Biochemist: I'd like to start with the surface this binder covers. The target is a DUF6388 family protein from Enterobacteriaceae, and the binder is a nanobody. Both are numbered sequentially along the chains shown here.
Target: MKTRKQCFEDARQLFISSNQVFIENIQNDAKSIASILGITEDDFINEEVNKAFMKHLDTLPGNSTVRIIEMMAPDEATKKALLLEYYQEISSVLGIPFETYLKENHITL
Starting nanobody: EVQLVESGGGLVQTGDSLRLSCAASGSNLRILIGAWFRQAPGKQRELVARVLSDGTTAYADFAKVRFTISRDTAKQTVYLQMSSLRPEDTAVYYCAVLDHFAAYWGQGTQVTVSS

Computed backbone of the complex, before any changes:
């Protein structure tokens, strides 16, 4: 079954393919900046792309993780399973019962 | 891989203050929810306090007056300021963090309050 991490990686790749000019600018910057920072060009590129991708996720409406699961899950069964897993994690960190979290947030799965 | 490092626990006297810290290591971590839980011997783990990314906080009844949760987004650190400590606050305190990818739990830090 496709995992949440796989959904995020697919979304990251979609971001890259949709922003090629921006990615090319990062690649060009790496040629001069990476050595100054004492890291490889690939590490510089990966870090800058990750920062831009995370900033992009912040622009999505609502909960970005829920949005990524909705966009990238291959079918309804996988989408529901991944959302269930995520809502259970949220309720655990919030310290409230899972069913209470669903009810208070009007979530039906 | 994200690692949570808890610190600030120890042995203190009734009435003392302590500040617990939970530092999250790892690039690109964005804390959506930070929380502190505690577990005394023979008891269930219980929420102490939580803070959301927008700064909204919530506290267990026993913590509302005496404890303050906060976060430092630049350092990706969650704090629990504990004041007017009592022997019943003796427990292992656990940090929990939710980011975009997962929930993470710390190993716990012991707080012991002597009478």
């Amino acid at each position: 079954m496709k995992t949440r991490k796989q959904c995020f990686e697919d979304a990251r790749q979609l971001f890259i393919s949709s922003n090629q000019v921006f990615i090319e600018n990062i690649q060009n910057d790496a040629k001069s900046i990476a050595s100054i920072l004492g890291i490889t060009e690939d590490d510089f590129i990966n870090e800058e792309v990750n920062k831009a991708f995370m900033k992009h996720l912040d622009t999505l409406p609502g909960n970005s993780t829920v949005r990524i699961i909705e966009m990238m899950a291959p079918d309804e069964a996988t989408k529901k399973a991944l959302l269930l897993e995520y809502y259970q994690e949220i309720s655990s960190v919030l310290g409230i019962p899972f069913e209470t979290y669903l009810k208070e947030n009007h979530i039906t799965l | 891989e994200v690692q949570l490092v808890e610190s600030g626990g120890g042995l203190v006297q009734t009435g003392d203050s302590l500040r617990l810290s939970c530092a999250a290591s790892g690039s690109n971590l964005r804390i959506l929810i930070g929380a502190w839980f505690r577990q005394a011997p023979g008891k269930q783990r219980e929420l102490v306090a939580r803070v959301l990314s927008d700064g909204t906080t919530a506290y267990a009844d026993f913590a509302k007056v005496r404890f303050t949760i906060s976060r430092d987004t630049a350092k990706q650190t969650v704090y629990l300021q504990m004041s007017s400590l009592r022997p019943e606050d003796t427990a292992v305190y656990y940090c929990a963090v939710l980011d975009h990818f997962a929930a993470y739990w710390g190993q716990g830090t012991q707080v012991t309050v002597s009478s």
What does the nanobody sit on?

Structural biologist: Mostly helices, with a greasy centre and a polar rim. On the target, V93 and L94 lie under the middle of the nanobody, with Y86, E89 and I90 alongside. F8, M54 and L57 form a second apolar patch, edged by D58, S64 and T65. From the binder, I33, A35, F37 and A96 meet V93, L98 reaches Y86, E89, I90 and V93, and F101 meets F8 and M54. R30 pairs with the target's D58, R50 hydrogen-bonds to the backbone of L94, and H100 touches F8 and S64. All of this, structures and rankings alike, is computed; no assay stands behind it, and whether any of these designs really binds is unknown.

Biochemist: That start is our first baseline. Where does the A35S/A102G mutant land relative to it?

Structural biologist: Above it, by prediction, so it becomes the baseline. A35 in CDR1 only packs against the target's V93. S35 keeps that contact and adds a side-chain hydrogen bond to V93's backbone, which may be what helps. Residue 102, in CDR3, stays at the margin near R4 and E89 either way. The two mutations come together, so neither can claim the gain.

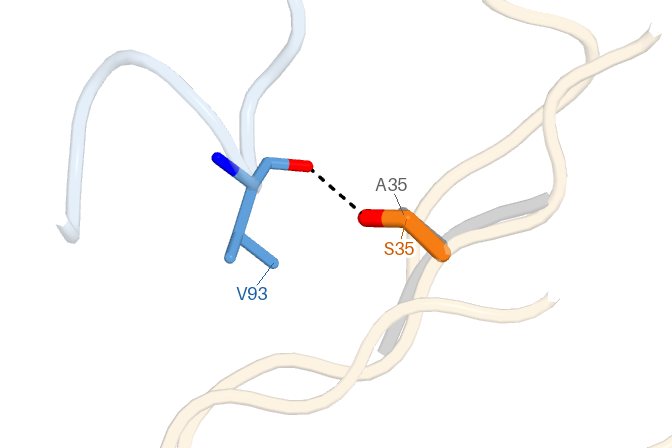
Close-up of A35S, with the old side chain in gray, the new one in orange and the target's V93 in blue. Dashes in these pictures mark polar contacts in a single prediction; a bond that most other predictions lack is treated as absent in the text.

Biochemist: Does L52E/H100F reduce how well the binder is expected to hold the target?

Structural biologist: Yes, the predicted hold is weaker, and the baseline stays. H100 in CDR3 packs on F8 and L57 and hydrogen-bonds to S64 and T65. F100 gives up those hydrogen bonds but touches all four residues and M54 as well. In CDR2, position 52 sits at the edge of L94, where an acidic side chain probably has little to gain from a greasy neighbour. The contacts can't say which mutation costs more.

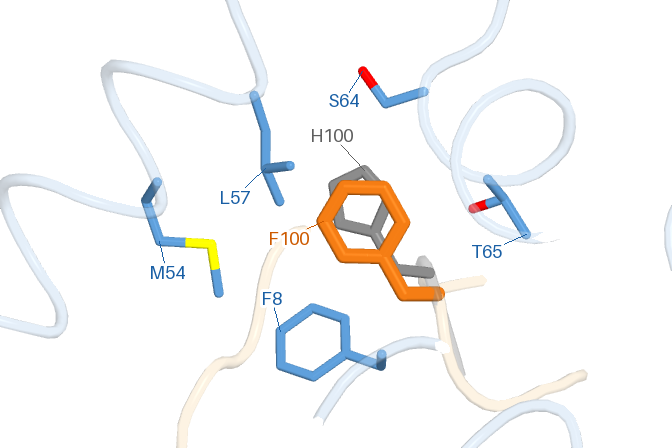
Close-up of H100F, with the target's F8, M54, L57, S64 and T65.

Biochemist: Is V97I/H100F favourable or unfavourable for binding?

Structural biologist: Neither; the prediction is roughly level, and the baseline is unchanged. I97 in CDR3 only grazes V93, as V97 does. This time F100 packs on F8 and S64, and its backbone hydrogen-bonds to T65, while W105 loses its contact with S92. Perhaps the aromatic packing about pays for the histidine's lost polar contacts.

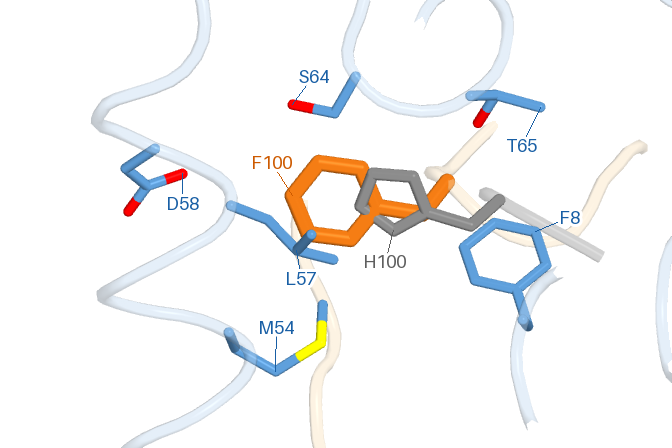
Close-up of H100F in the V97I/H100F mutant, with the target's F8, M54, L57, D58, S64 and T65.

Biochemist: Where does R30I/A103N land?

Structural biologist: Far below the baseline, by prediction, so it isn't kept. R30 in CDR1 forms a salt bridge with the target's D58, hydrogen-bonds to M54's backbone and packs on M54. I30 keeps only the packing. An uncharged side chain can't answer D58's negative charge, which is a likely reason for the drop. N103 in CDR3 still packs on E89 and adds V93, so that mutation shows no obvious loss, though its share is untested.

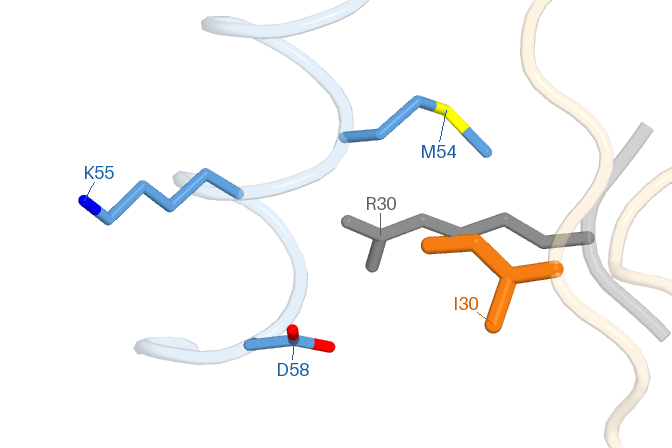
Close-up of R30I, with the target's M54, K55 and D58.

Biochemist: And L32G/S35P/L98P: does this triple reduce the expected hold?

Structural biologist: Yes, severely in the predictions, and the baseline stands. The mutant has no reliably modelled pose, so there are no new contacts to read. What it replaces is clear: S35's hydrogen bond to V93's backbone, and L98's packing on Y86, E89, I90 and V93. L32 merely brushes T65 and Y86. Proline also restricts the backbone, which may add to the trouble, but the three changes can't be separated.

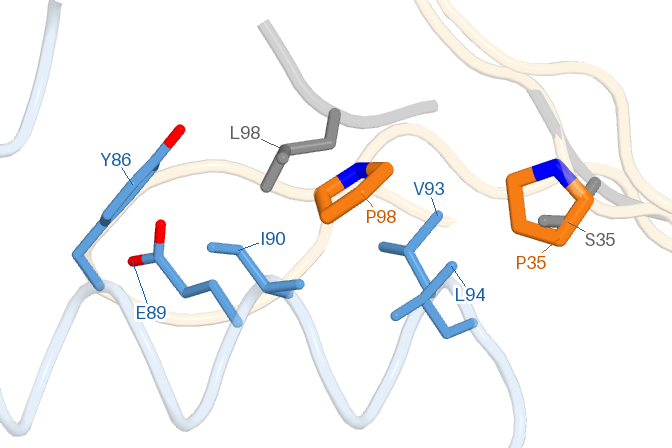
Close-up of S35P and L98P, the mutant laid onto the earlier pose, with the target's Y86, E89, I90, V93 and L94.

Biochemist: State whether S35A/H100N/G102A is favourable or unfavourable.

Structural biologist: Neither; it is predicted to be about on par, and the baseline doesn't move. A35 loses the hydrogen bond but still packs on V93. N100 gives up F8 and L57 for M54, with a backbone hydrogen bond to T65. A102 stays peripheral, and L98 loses E89. Meanwhile F101 picks up the target's R4 and K5, which may offset the losses. So serine's hydrogen bond at 35 looks useful rather than essential.

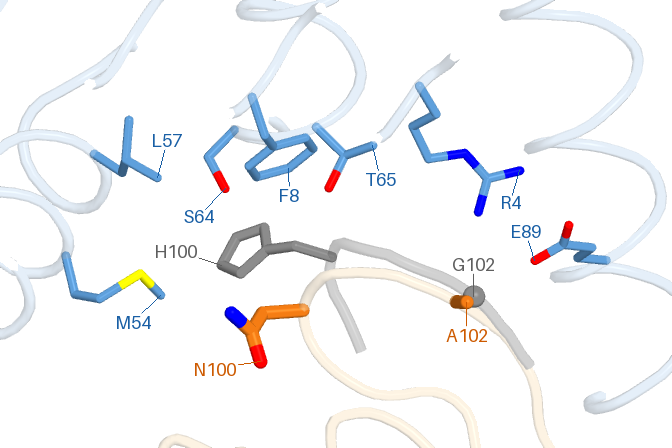
Close-up of H100N and G102A, with the target's R4, F8, M54, L57, S64, T65 and E89.

Biochemist: Where does N28T/V97I/H100F land relative to the baseline?

Structural biologist: Above it, by prediction, and it becomes the new baseline. F100 now packs on F8, M54, L57, S64 and T65, and its backbone hydrogen-bonds to R4. I33 gains I90; F101 gains K5 but loses its own backbone hydrogen bond to R4. I97 is still marginal. The V97I/H100F pair came out level on the same baseline, so N28T is what tips the prediction. Yet T28 in CDR1 touches N50 less than N28 does, so its direct contacts don't explain why.

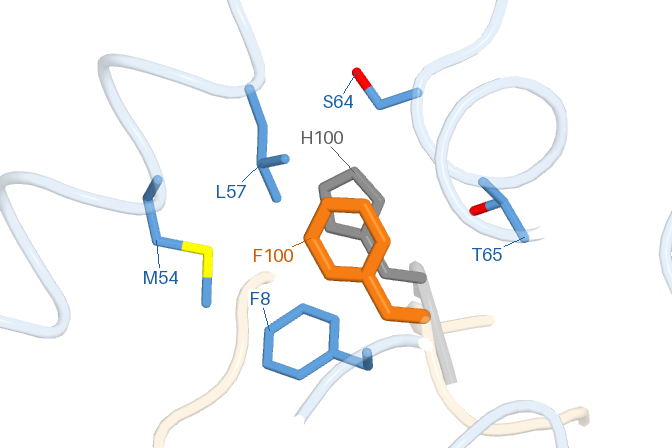
Close-up of H100F in the N28T/V97I/H100F mutant, with the target's F8, M54, L57, S64 and T65.

Biochemist: Does R50Y/G102R reduce the expected hold?

Structural biologist: No, the predicted hold becomes firmer, and this mutant is the baseline from here. Y50 in CDR2 loses R50's hydrogen bond to L94's backbone but still packs on L94, where an aromatic ring may suit the greasy neighbour. R102 stays marginal near R4 and E89. The backbone hydrogen bond to R4 passes from F100 to F101, and L98 loses E89 and V93. The contact list alone wouldn't foretell a gain, and credit can't be divided.

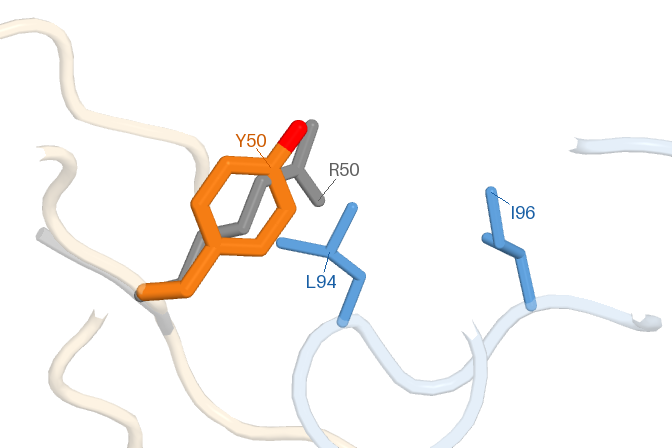
Close-up of R50Y, with the target's L94 and I96.

Biochemist: Is L52A/A96I favourable or unfavourable?

Structural biologist: Unfavourable, and by a wide margin in the predictions; the baseline stays. A96 in CDR3 packs on V93, and so does I96, but the larger side chain may crowd a tight spot. A52 loses even the slight contact L52 has with L94, and A103 no longer packs on E89. Which mutation matters more is open.

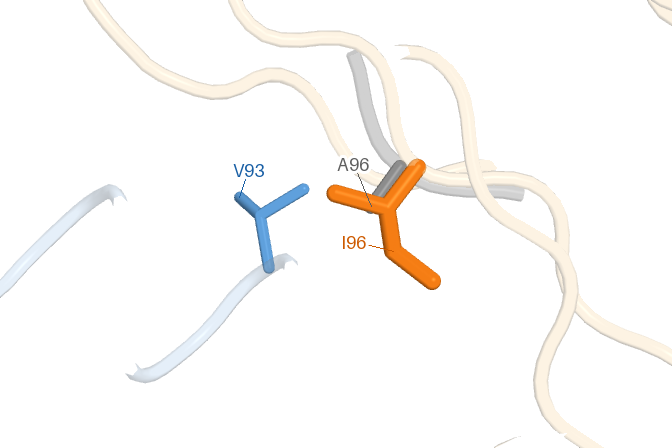
Close-up of A96I, with the target's V93.

Biochemist: Where does R30N/Y50R land?

Structural biologist: Far below the baseline, by prediction, so it is dropped. R50 recovers the hydrogen bond to L94's backbone, L98 regains V93, and F100's backbone again bonds to R4. Against that, N30 keeps M54 but loses the salt bridge with D58, and L29 comes away from F8 and M54. Asparagine is polar but uncharged, so the missing charge pair is a plausible cause.

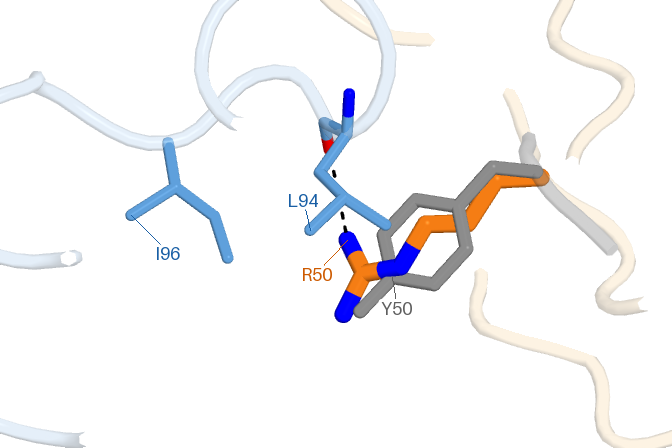
Close-up of Y50R, with the target's L94 and I96.

Biochemist: Does L29I/S35Y reduce the expected hold?

Structural biologist: Yes, heavily in the predictions, and the baseline is kept. No trustworthy pose emerges, so the new contacts are unknown. In the baseline, L29 in CDR1 packs on F8 and M54, and S35 hydrogen-bonds to V93's backbone. Tyrosine is far bulkier than serine and may not fit there, but L29I could share the blame.

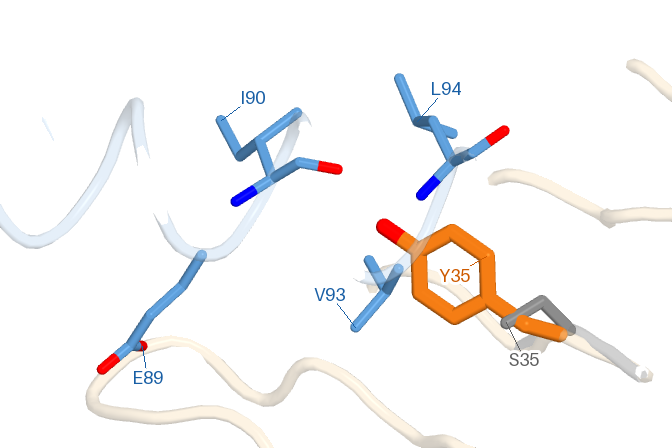
Close-up of S35Y, the mutant laid onto the earlier pose, with the target's E89, I90, V93 and L94.

Biochemist: Is L32F/L52Q favourable or unfavourable?

Structural biologist: Unfavourable, with a large predicted drop, so the baseline holds. The whole pose shifts. Q52 hydrogen-bonds to the target's Y101 and N105 and packs on Y101, Y50 also reaches Y101, F32 packs on T65, and R30 hydrogen-bonds to S64. In exchange, L29 loses F8 and M54, and I33 loses V93. The new polar contacts apparently don't repay the lost apolar ones.

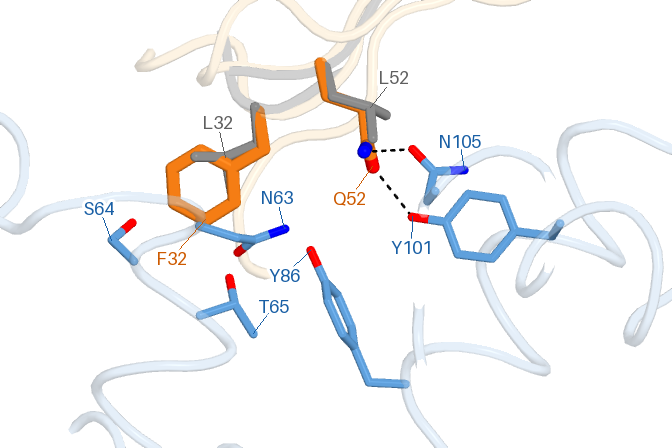
Close-up of L32F and L52Q, the old binder laid onto the new pose, with the target's N63, S64, T65, Y86, Y101 and N105.

Biochemist: Where does S35T/L52P/F100L land?

Structural biologist: Far below, by prediction, and the baseline is unchanged. T35 keeps the hydrogen bond to V93's backbone and packs on V93 too, so nothing is visibly lost there. F100 packs on F8, M54, L57, S64, T65 and I68; L100 keeps only F8 and M54, as a smaller, non-aromatic side chain might. P52 has no steady contact, L29 loses F8, and L47 loses L94. F100L is a reasonable suspect, not a proven one.

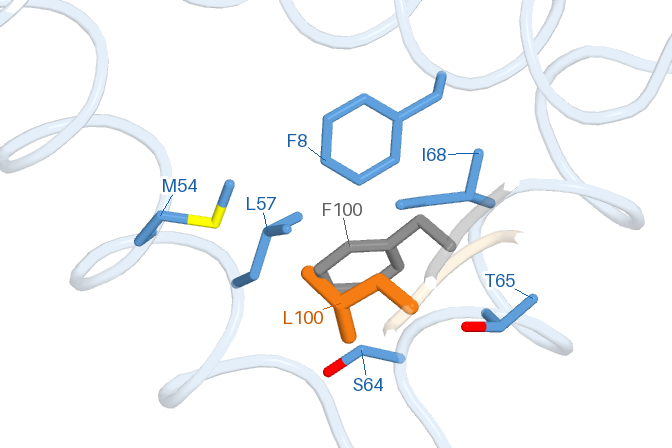
Close-up of F100L, with the target's F8, M54, L57, S64, T65 and I68.

Biochemist: Does L32R/Y50R/D99L reduce the expected hold?

Structural biologist: Yes, by a lot in the predictions, and the baseline remains. That comes despite added polar contacts: R32 hydrogen-bonds to N63, S64 and T65, R50 to L94's backbone, and F100's backbone to T65. But I33 and L98 both lose I90, and L99 lacks the acidic group that D99 holds near the target's R4. Losing that charge may hurt, though the contact was slight and three changes are mixed.

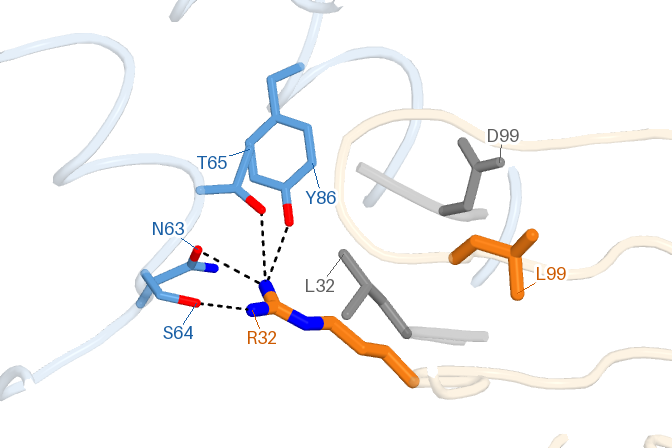
Close-up of L32R and D99L, with the target's N63, S64, T65 and Y86.

Biochemist: State whether L29I/L98M is favourable or unfavourable.

Structural biologist: Unfavourable, again by a large predicted margin; the baseline stays. M98 actually touches more than L98 does, packing on Y86 and E89 as well as I90. I29, however, has no steady contact where L29 packs on F8 and M54, and A103 loses E89. The lost apolar packing at 29 is the likelier reason, but the pair isn't separated.

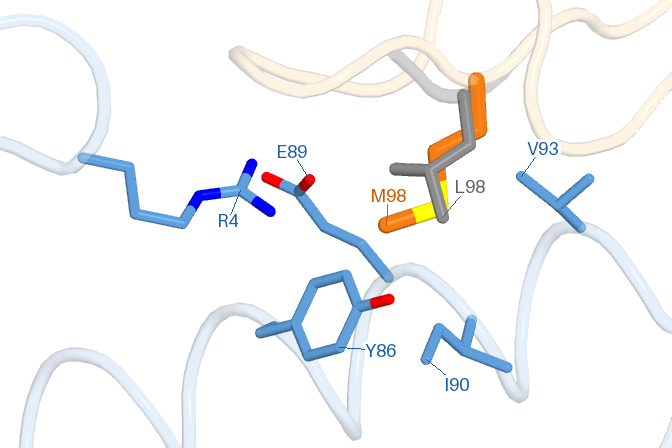
Close-up of L98M, with the target's R4, Y86, E89, I90 and V93.

Biochemist: Where does S35Q/D99S/A103G land?

Structural biologist: Far below the baseline, by prediction, so it isn't adopted. The model again gives no dependable pose. The baseline has S35's hydrogen bond to V93's backbone, D99 close to R4, and A103 packing on E89 with a backbone hydrogen bond to it. Glutamine is much larger than serine and may not be accommodated, but the contacts can't settle which change matters.

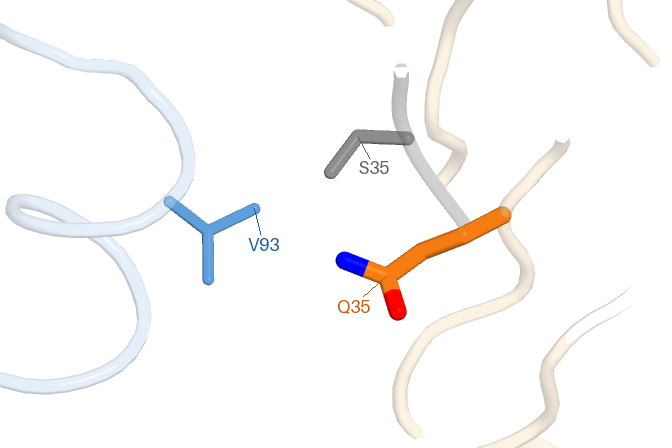
Close-up of S35Q, with the target's V93.

Biochemist: Does R30V/L32F reduce the expected hold?

Structural biologist: Yes, strongly in the predictions, and the baseline is retained. V30 still packs on M54 but can't pair with D58, which probably costs a good deal. L29 also loses F8 and M54. F32 only skims S64 and T65, and F100's new backbone hydrogen bond to R4 doesn't make up the difference.

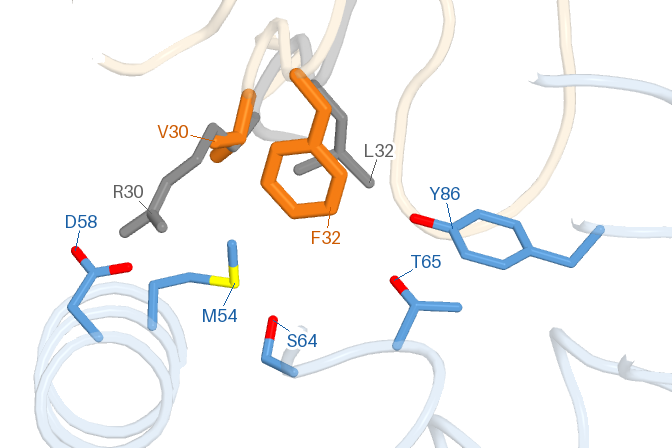
Close-up of R30V and L32F, with the target's M54, D58, S64, T65 and Y86.

Biochemist: So which design finishes on top?

Structural biologist: The R50Y/G102R mutant, which also carries A35S, N28T, V97I and H100F. It is predicted to be far better than the start.
Final nanobody: EVQLVESGGGLVQTGDSLRLSCAASGSTLRILIGSWFRQAPGKQRELVAYVLSDGTTAYADFAKVRFTISRDTAKQTVYLQMSSLRPEDTAVYYCAILDFFRAYWGQGTQVTVSS

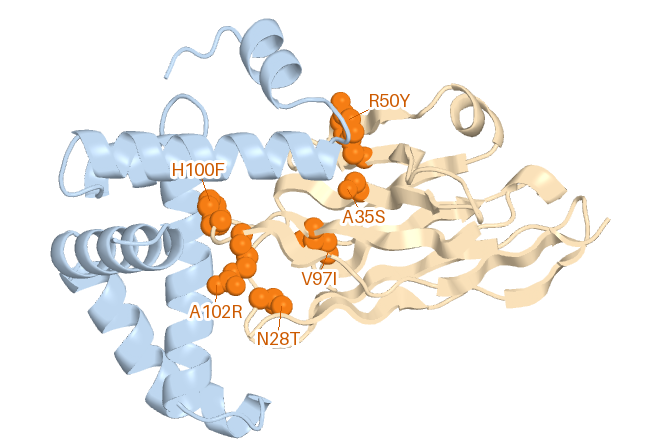
The whole final complex, with the target in pale blue, the binder in pale orange and the side chains that differ from the start as orange spheres.

Biochemist: What does this target want from a binder, then?

Structural biologist: The predictions favor a positive charge at 30, facing D58. Isoleucine, asparagine and valine all keep M54 there, yet every mutant carrying one falls far behind, always with a partner mutation. They also favor apolar side chains against the two greasy patches: leucine at 29 for F8 and M54, leucine at 98 for I90, and phenylalanine at 100 for the patch from F8 to I68. Histidine and asparagine at 100 are workable, while leucine appears only in a poor combination.

Position 35 wants something small beside V93. Serine and alanine are both tolerated; proline, tyrosine, glutamine and even threonine occur only in mutants that do badly. At 50, tyrosine against L94 belongs to the best design, and the returns to arginine are confounded by other changes. Alanine at 96 and 103, aspartate at 99 and leucine at 32 and 52 are best left alone, since every mutant that changes them is predicted to be worse, though none tests them singly. Position 102 looks permissive.

What to avoid is losing the charge at D58, adding bulk near V93, or trading apolar packing for extra hydrogen bonds at the rim.